User: The target is a secretion system C-terminal sorting domain-containing protein from Bacteroidota.

Target sequence: MVYPNPTKGVINLHLLEKPATAYRVQVSDMYGRIIYSKNISAEEQNLTIDLEGNVTGVYFLHLYHETKNTVKKIILK

Starting binder: MNRRKRRFLRNLRWLYNTFGQSPAFRRAYNRIRREVEQQDQEEQDEEEQEQQERRLASQLFDVLEREQERYQSDLI

The two are predicted to dock like this:
Amino acid sequence: MVYPNPTKGVINLHLLEKPATAYRVQVSDMYGRIIYSKNISAEEQNLTIDLEGNVTGVYFLHLYHETKNTVKKIILK
Amino acid sequence: MNRRKRRFLRNLRWLYNTFGQSPAFRRAYNRIRREVEQQDQEEQDEEEQEQQERRLASQLFDVLEREQERYQSDLI
């Protein structure tokens, strides 16, 4: 779960299940530029992401865990 | 074709290669790719092109979110 969306800059990420292994979170703009990237330790089910200082627009949040990935649209106001 | 547009199309192609098994997503991707390629012919300024690209990216992502439920790949 990713909220708030739209956001004024801060995003909270909550995984549906507690991860048994580390995962990676990246946020990119619509041109593929990575503006946030972090490797998150196992067991950490919640992450706060701050996108302050980026232009208003559409961004893609990518979550990579083992062989799975998920992409979410983020609206930054 | 300028650098901004090439990056945009490359990012869309990556999404297509990663998630493009759905006919609905494939149709949206192909339509959007064509609209971006036509920007050079419409004499739009760069700001107008960026606004169009923002709308198109949002449209494609809406299709992607709907299709993700079918593949049960959500982690969040």

Model: Every structure and effect on binding here is computed, so treat each as a plausible estimate that has not been measured.

User: Should I prioritize E53A when choosing which binders to make?

Model: No, predicted binding falls. The substitution strips an acidic side chain in the binder's third helix down to a methyl group. Neither design docks in a reliable position, so no lost contact can be blamed. The starting sequence remains the baseline.

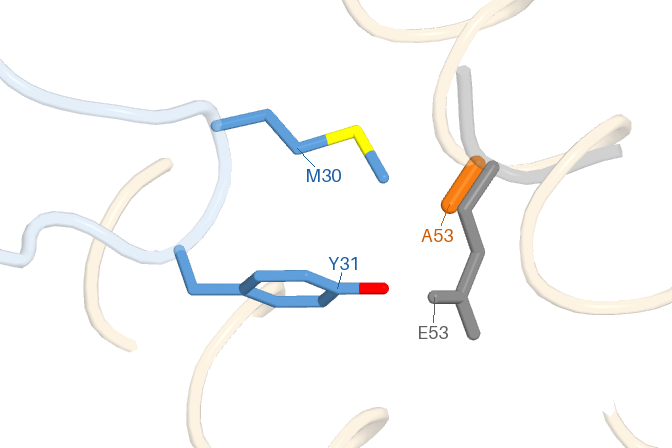
E53A is shown near the target's Met30 and Tyr31, with the old side chain gray, the new one orange and target residues blue. Here and below, any dashes link polar atoms that lie close in one sampled model; only those that persist from model to model count as bonds in the text.

User: Would the N11L variant bind less well than the baseline?

Model: Yes, it is predicted to bind less well. Asn11, in the binder's first helix, trades a hydrogen-bonding amide for a hydrocarbon of similar size. The placement stays uncertain, so contacts cannot explain the drop.

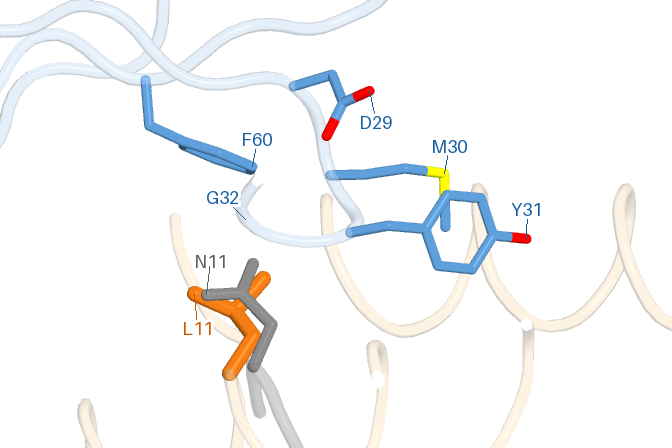
N11L is shown with the target's Met30, Tyr31, Gly32 and Phe60.

User: Can you tell me whether N11T improves or worsens binding?

Model: Neither; it looks neutral in the predictions. Unlike the baseline, though, this variant has a definite placement. Thr11 hydrogen-bonds to the backbone of the target's Met30 and Gly32 and rests against Met30 and Phe60. Since threonine is tolerated and leucine is not, a polar group may matter here. The baseline keeps Asn11.

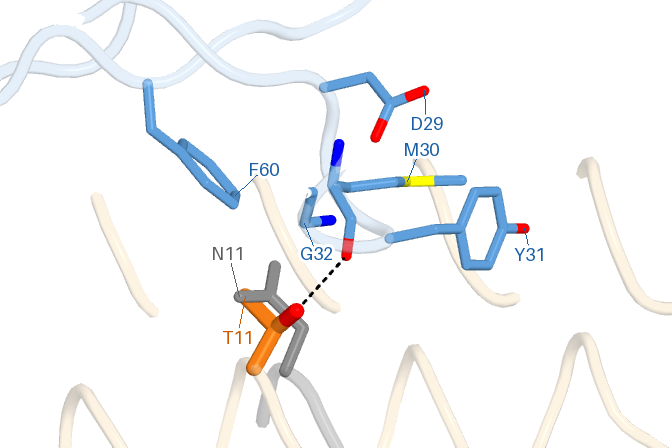
N11T is shown with the target's Met30, Gly32 and Phe60.

User: Is binding lower or higher after R54F?

Model: It is predicted to be essentially the same. A long, positive side chain in the third helix becomes a bulky aromatic one, and neither gives a trustworthy interface. The substitution is not kept.

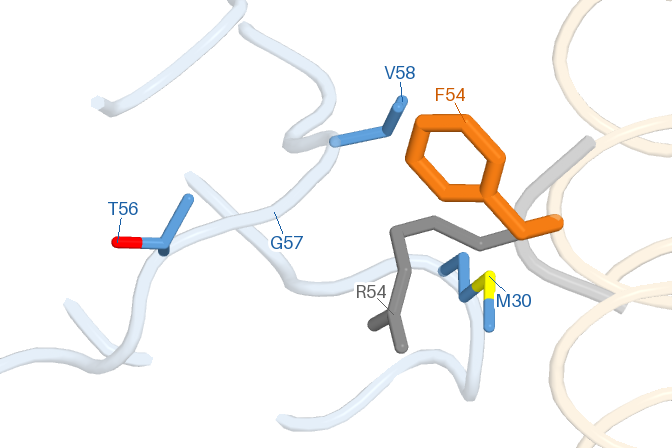
R54F is shown with the target's Met30, Thr56, Gly57 and Val58.

User: Is F61D bad news for binding?

Model: Yes, predicted binding suffers. A hydrophobic ring in the third helix becomes a short, charged side chain. Aspartate is costly to bury and a poor helix former, but without a dependable docked structure those are only possible reasons.

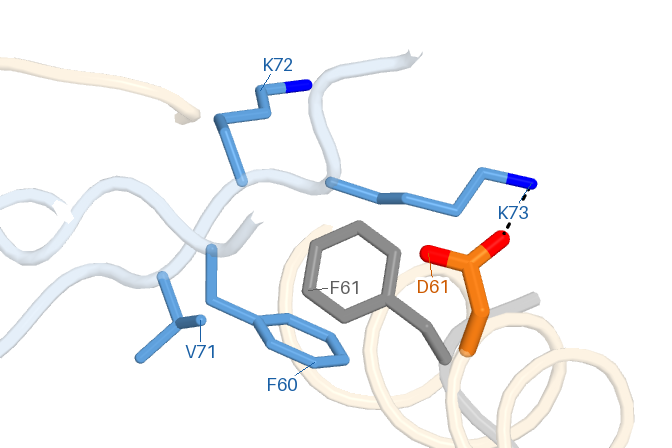
F61D is shown with the target's Phe60, Val71, Lys72 and Lys73.

User: Assume F61I is introduced. Is binding predicted to drop?

Model: Yes, it is predicted to drop. Isoleucine keeps position 61 hydrophobic but branches right beside the backbone. There are still no reliable contacts to interpret, though hydrophobicity alone seems insufficient. Phe61 stays in the baseline.

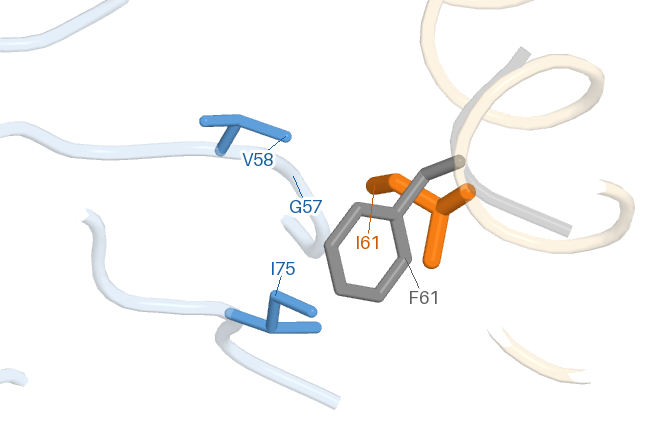
F61I is shown with the target's Gly57, Val58 and Ile75, with the old binder laid onto the new pose.

User: Does L75D deserve priority?

Model: No, binding is expected to fall. This puts a negative charge in place of a hydrophobic side chain in the binder's C-terminal loop. How either version meets the target is unresolved, and so is the cause.

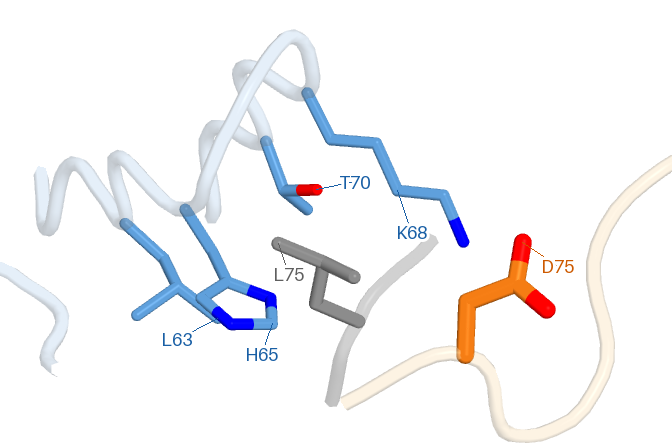
L75D is shown with the target's Leu63, His65, Lys68 and Thr70.

User: Would E53V bind less well than the baseline?

Model: Yes, less well, according to the prediction. Valine, like alanine, removes the carboxylate from this third-helix position. That hints that the acidic group is useful, although no credible docking shows why.

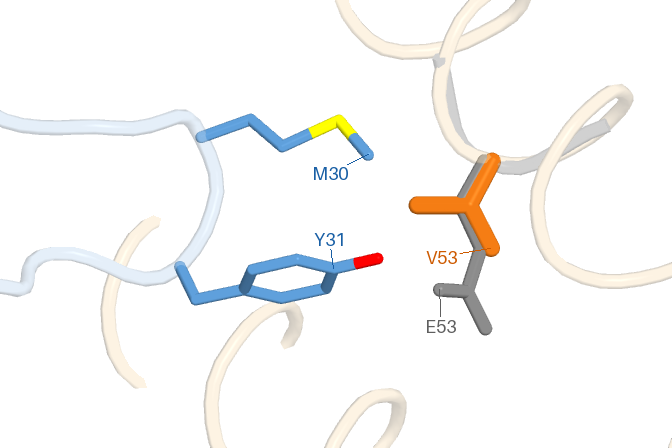
E53V is shown with the target's Met30 and Tyr31.

User: Does R7K improve or worsen binding?

Model: Neither; the computed effect is neutral. Lysine preserves the positive charge and much of the reach of arginine in the first helix. The binder still finds no settled position, and Arg7 stays.

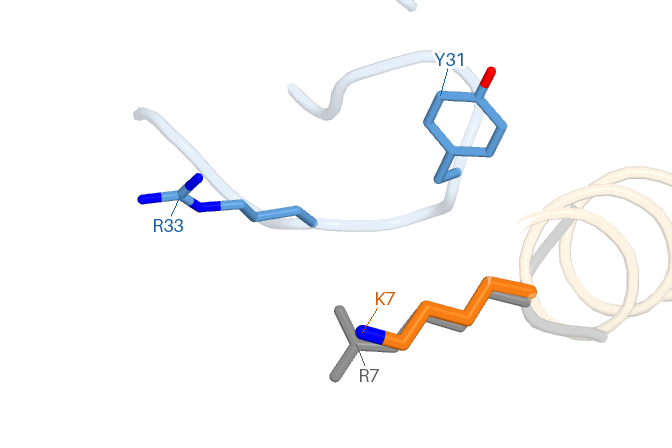
R7K is shown with the target's Tyr31 and Arg33.

User: Is binding lower or higher after F8M?

Model: Predicted binding is lower. A flat, rigid ring in the first helix gives way to a flexible chain. The ring may offer a better packing surface, but both interfaces are too uncertain to confirm that.

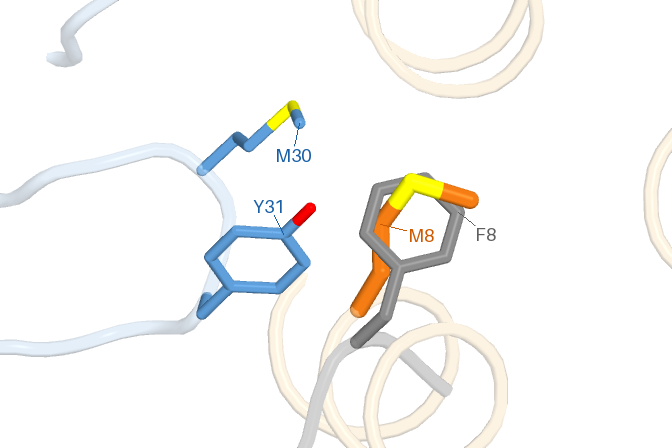
F8M is shown with the target's Met30 and Tyr31.

User: Does F61L spell trouble for binding?

Model: No, predicted binding rises sharply. With Phe61 the binder has no clear placement, whereas Leu61 sits convincingly against the target's Phe60 and Lys73. Both are strand residues, and lysine's hydrocarbon stem can serve as a packing surface.

Shape probably decides this position. Phenylalanine may be too bulky, isoleucine branched in the wrong place and aspartate too polar, while leucine fits and favors a helix. The F61L variant becomes the baseline.

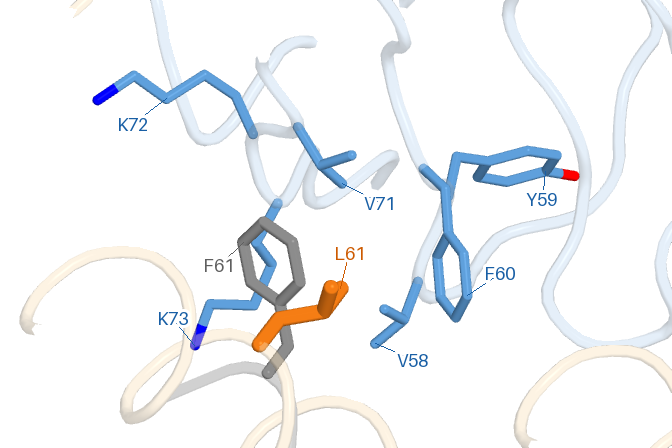
F61L is shown with the target's Val58, Phe60, Val71 and Lys73.

User: If A57S is added, is binding predicted to drop?

Model: Yes, steeply. The binder's Ala57, one turn before Leu61, nestles against the target's Met30 and Phe60. With serine, the docking becomes unreliable. The likely problem is a hydroxyl pushed into a close hydrophobic contact, and serine also supports a helix less well.

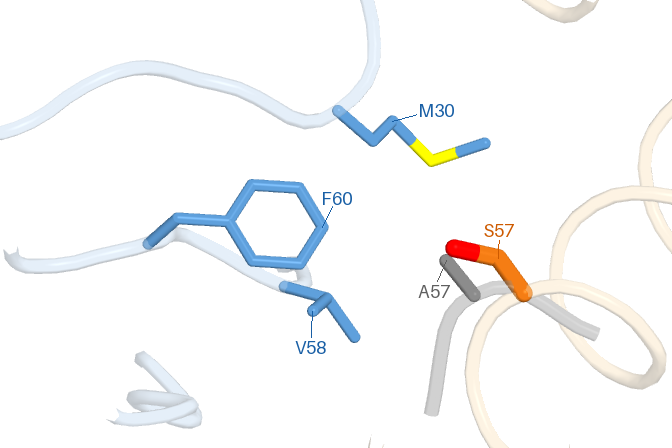
A57S is shown with the target's Met30, Val58 and Phe60.

User: Should I put E65F high on my list?

Model: No, predicted binding falls a long way. Glu65, in the third helix, lies against the target's Lys72 and hydrogen-bonds to the backbone of Lys73. Phenylalanine loses that bond and only grazes Lys72, and the binder's Gln68 also loses its packing against the target's Thr70. A ring apparently cannot replace a polar link to the strand's backbone.

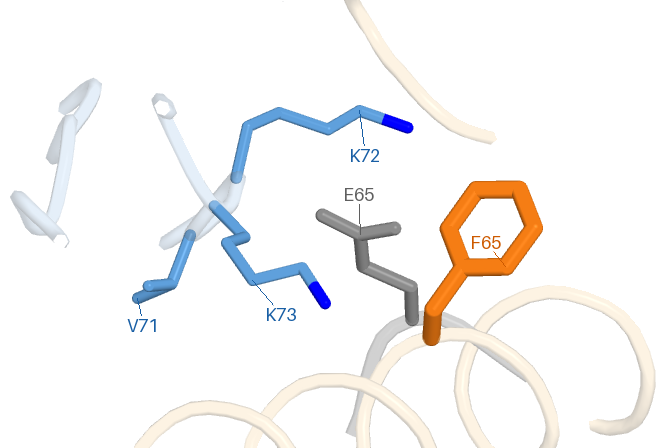
E65F is shown with the target's Val71, Lys72 and Lys73.

User: Would E65A bind less well than the baseline?

Model: Yes, it is modelled as much weaker. Alanine has neither glutamate's reach toward the target's Lys72 nor its ability to bond to the Lys73 backbone, and no dependable interface remains. Since a small side chain also does badly, crowding alone is unlikely to explain the phenylalanine result.

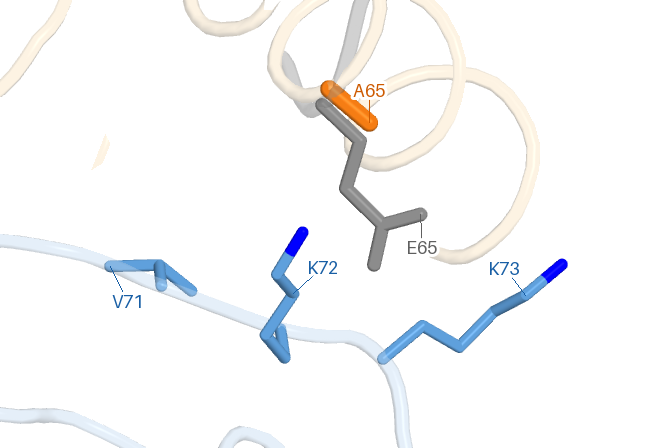
E65A is shown with the target's Val71, Lys72 and Lys73, with the variant laid onto the earlier design's pose.

User: Can you tell me whether L12T helps or hurts?

Model: It is predicted to hurt badly. Leu12 reaches from the binder's first helix to the target's Phe60, the ring that Ala57 and Leu61 also touch. With threonine, the binder loses its defined position. A shorter, partly polar side chain probably covers that ring poorly.

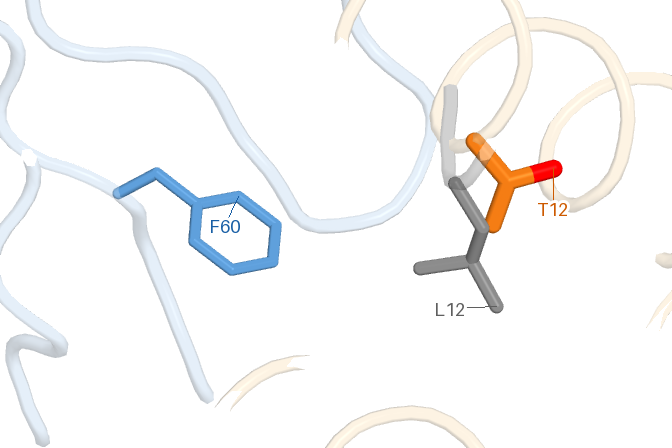
L12T is shown with the target's Phe60.

User: Is binding lower or higher after E65W?

Model: Far lower, in the prediction. Glutamate's contacts with the target's Lys72 and Lys73 give way to an uncertain placement. Tryptophan can donate a hydrogen bond but cannot accept one as a carboxylate does. All the replacements at position 65 lack that acceptor and the negative charge, so either could be what matters.

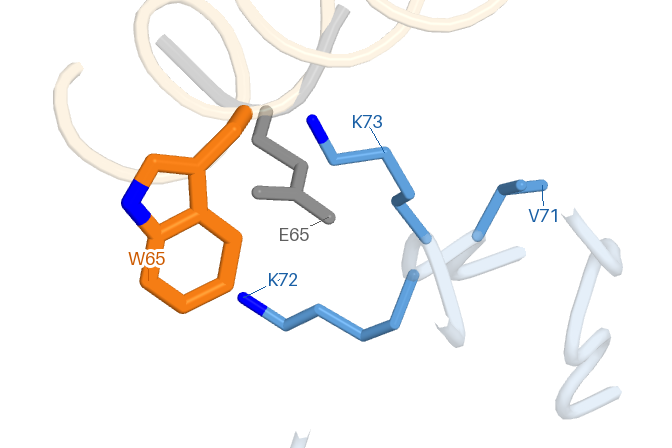
E65W is shown with the target's Val71, Lys72 and Lys73.

User: Is N11L bad news now that the baseline has Leu61?

Model: Yes, predicted binding suffers heavily. Asn11 hydrogen-bonds to the backbone of the target's Met30 and touches Met30, Tyr31, Gly32 and Phe60. Leucine keeps the packing with Met30 and Phe60 but loses the bond and the contacts with Tyr31 and Gly32. The binder's Ala57 also comes away from Phe60.

This target loop seems to need a polar partner for its backbone, which fits threonine being tolerated in the starting design. Asn11 stays.

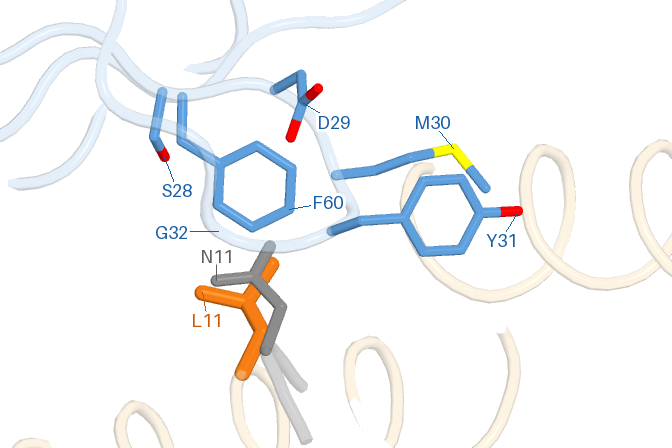
N11L is shown with the target's Met30, Tyr31, Gly32 and Phe60.

User: Suppose F8V is introduced. Is binding predicted to drop?

Model: Yes, by a large margin. The binder's Phe8 lies against the target's Met30 and Tyr31, and with valine the complex is no longer well defined. Sulfur and aromatic neighbors both pair well with a ring. Together with the methionine result, this suggests that the site prefers a broad, flat side chain.

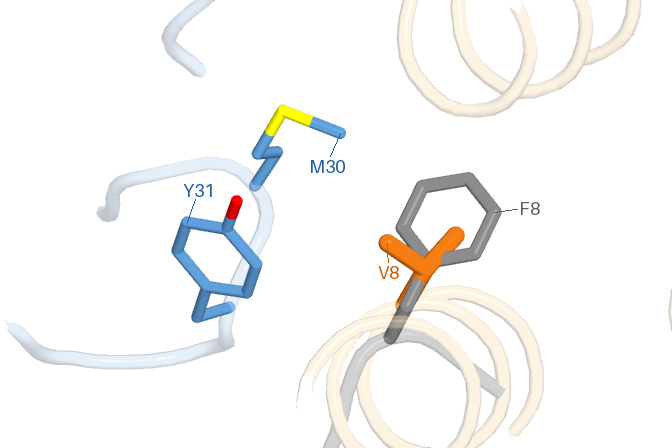
F8V is shown with the target's Met30 and Tyr31.

User: Should I prioritize R54A?

Model: Yes, predicted binding rises. Arg54, in the third helix, touches the target's Met30 and Val58, while alanine keeps only Met30. Elsewhere, the binder's Leu75 gains packing against the target's Thr70, and Asn11 loses its contact with Phe60.

These mixed changes do not clearly explain the gain. A small, helix-favoring residue may let the binder settle better, which would fit bulky phenylalanine bringing no benefit in the starting design. This variant becomes the baseline.

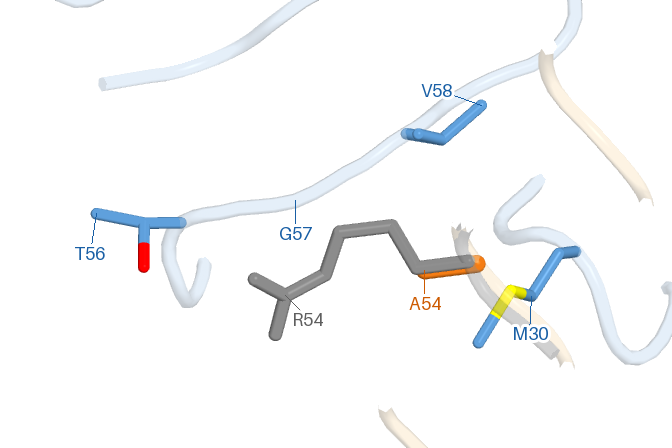
R54A is shown with the target's Met30, Thr56, Gly57 and Val58.

User: Which design comes out best overall, and what does this target want from a binder?

Model: The best is R54A+F61L, which has a confidently modelled interface and is predicted to bind far better than the starting design.

Final binder: MNRRKRRFLRNLRWLYNTFGQSPAFRRAYNRIRREVEQQDQEEQDEEEQEQQEARLASQLLDVLEREQERYQSDLI

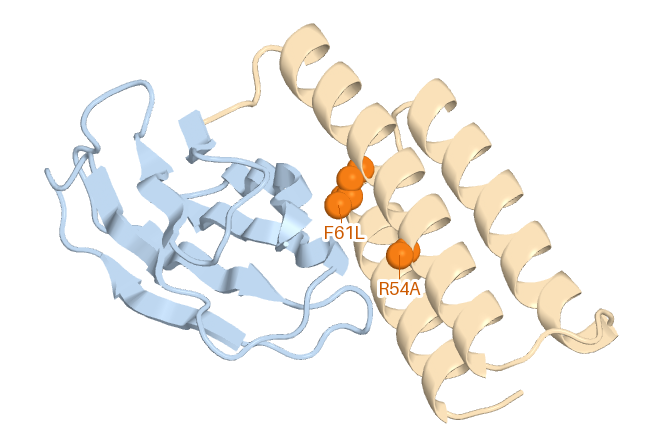
The whole final complex is shown with the target pale blue, the binder pale orange and the side chains that differ from the start as orange spheres.

The predictions favor close hydrophobic packing around the target's Phe60 and Met30. On the binder, that means leucine at 61 and 12, alanine at 57 and 54, and phenylalanine at 8, which also meets the target's Tyr31. Leu61 brings the large gain and Ala54 adds to it.

They also favor polar side chains that reach the target's backbone, with Asn11 bonding to Met30 and Glu65 to Lys73. In the final model, the binder's Glu53 hydrogen-bonds to the target's Tyr31, and its Leu75 packs against Leu63, Lys68 and Thr70. Those contacts may explain why both are worth keeping.

Other contacts are modelled but never probed by substitution. The binder's Asp62 and Asp74 form salt bridges with the target's Lys73 and Lys72, respectively. Its Trp14 rests on the target's His62 and Tyr64, its Phe19 and Leu64 on Val71, and its Ile76 among residues including Val2, Leu13 and Leu15.

The predictions argue against polar replacements at binder positions 12, 57, 61 and 75, and against nonpolar ones at 11, 53 and 65. Even among hydrophobic residues they favor a particular shape, so avoid methionine or valine at 8 and phenylalanine or isoleucine at 61.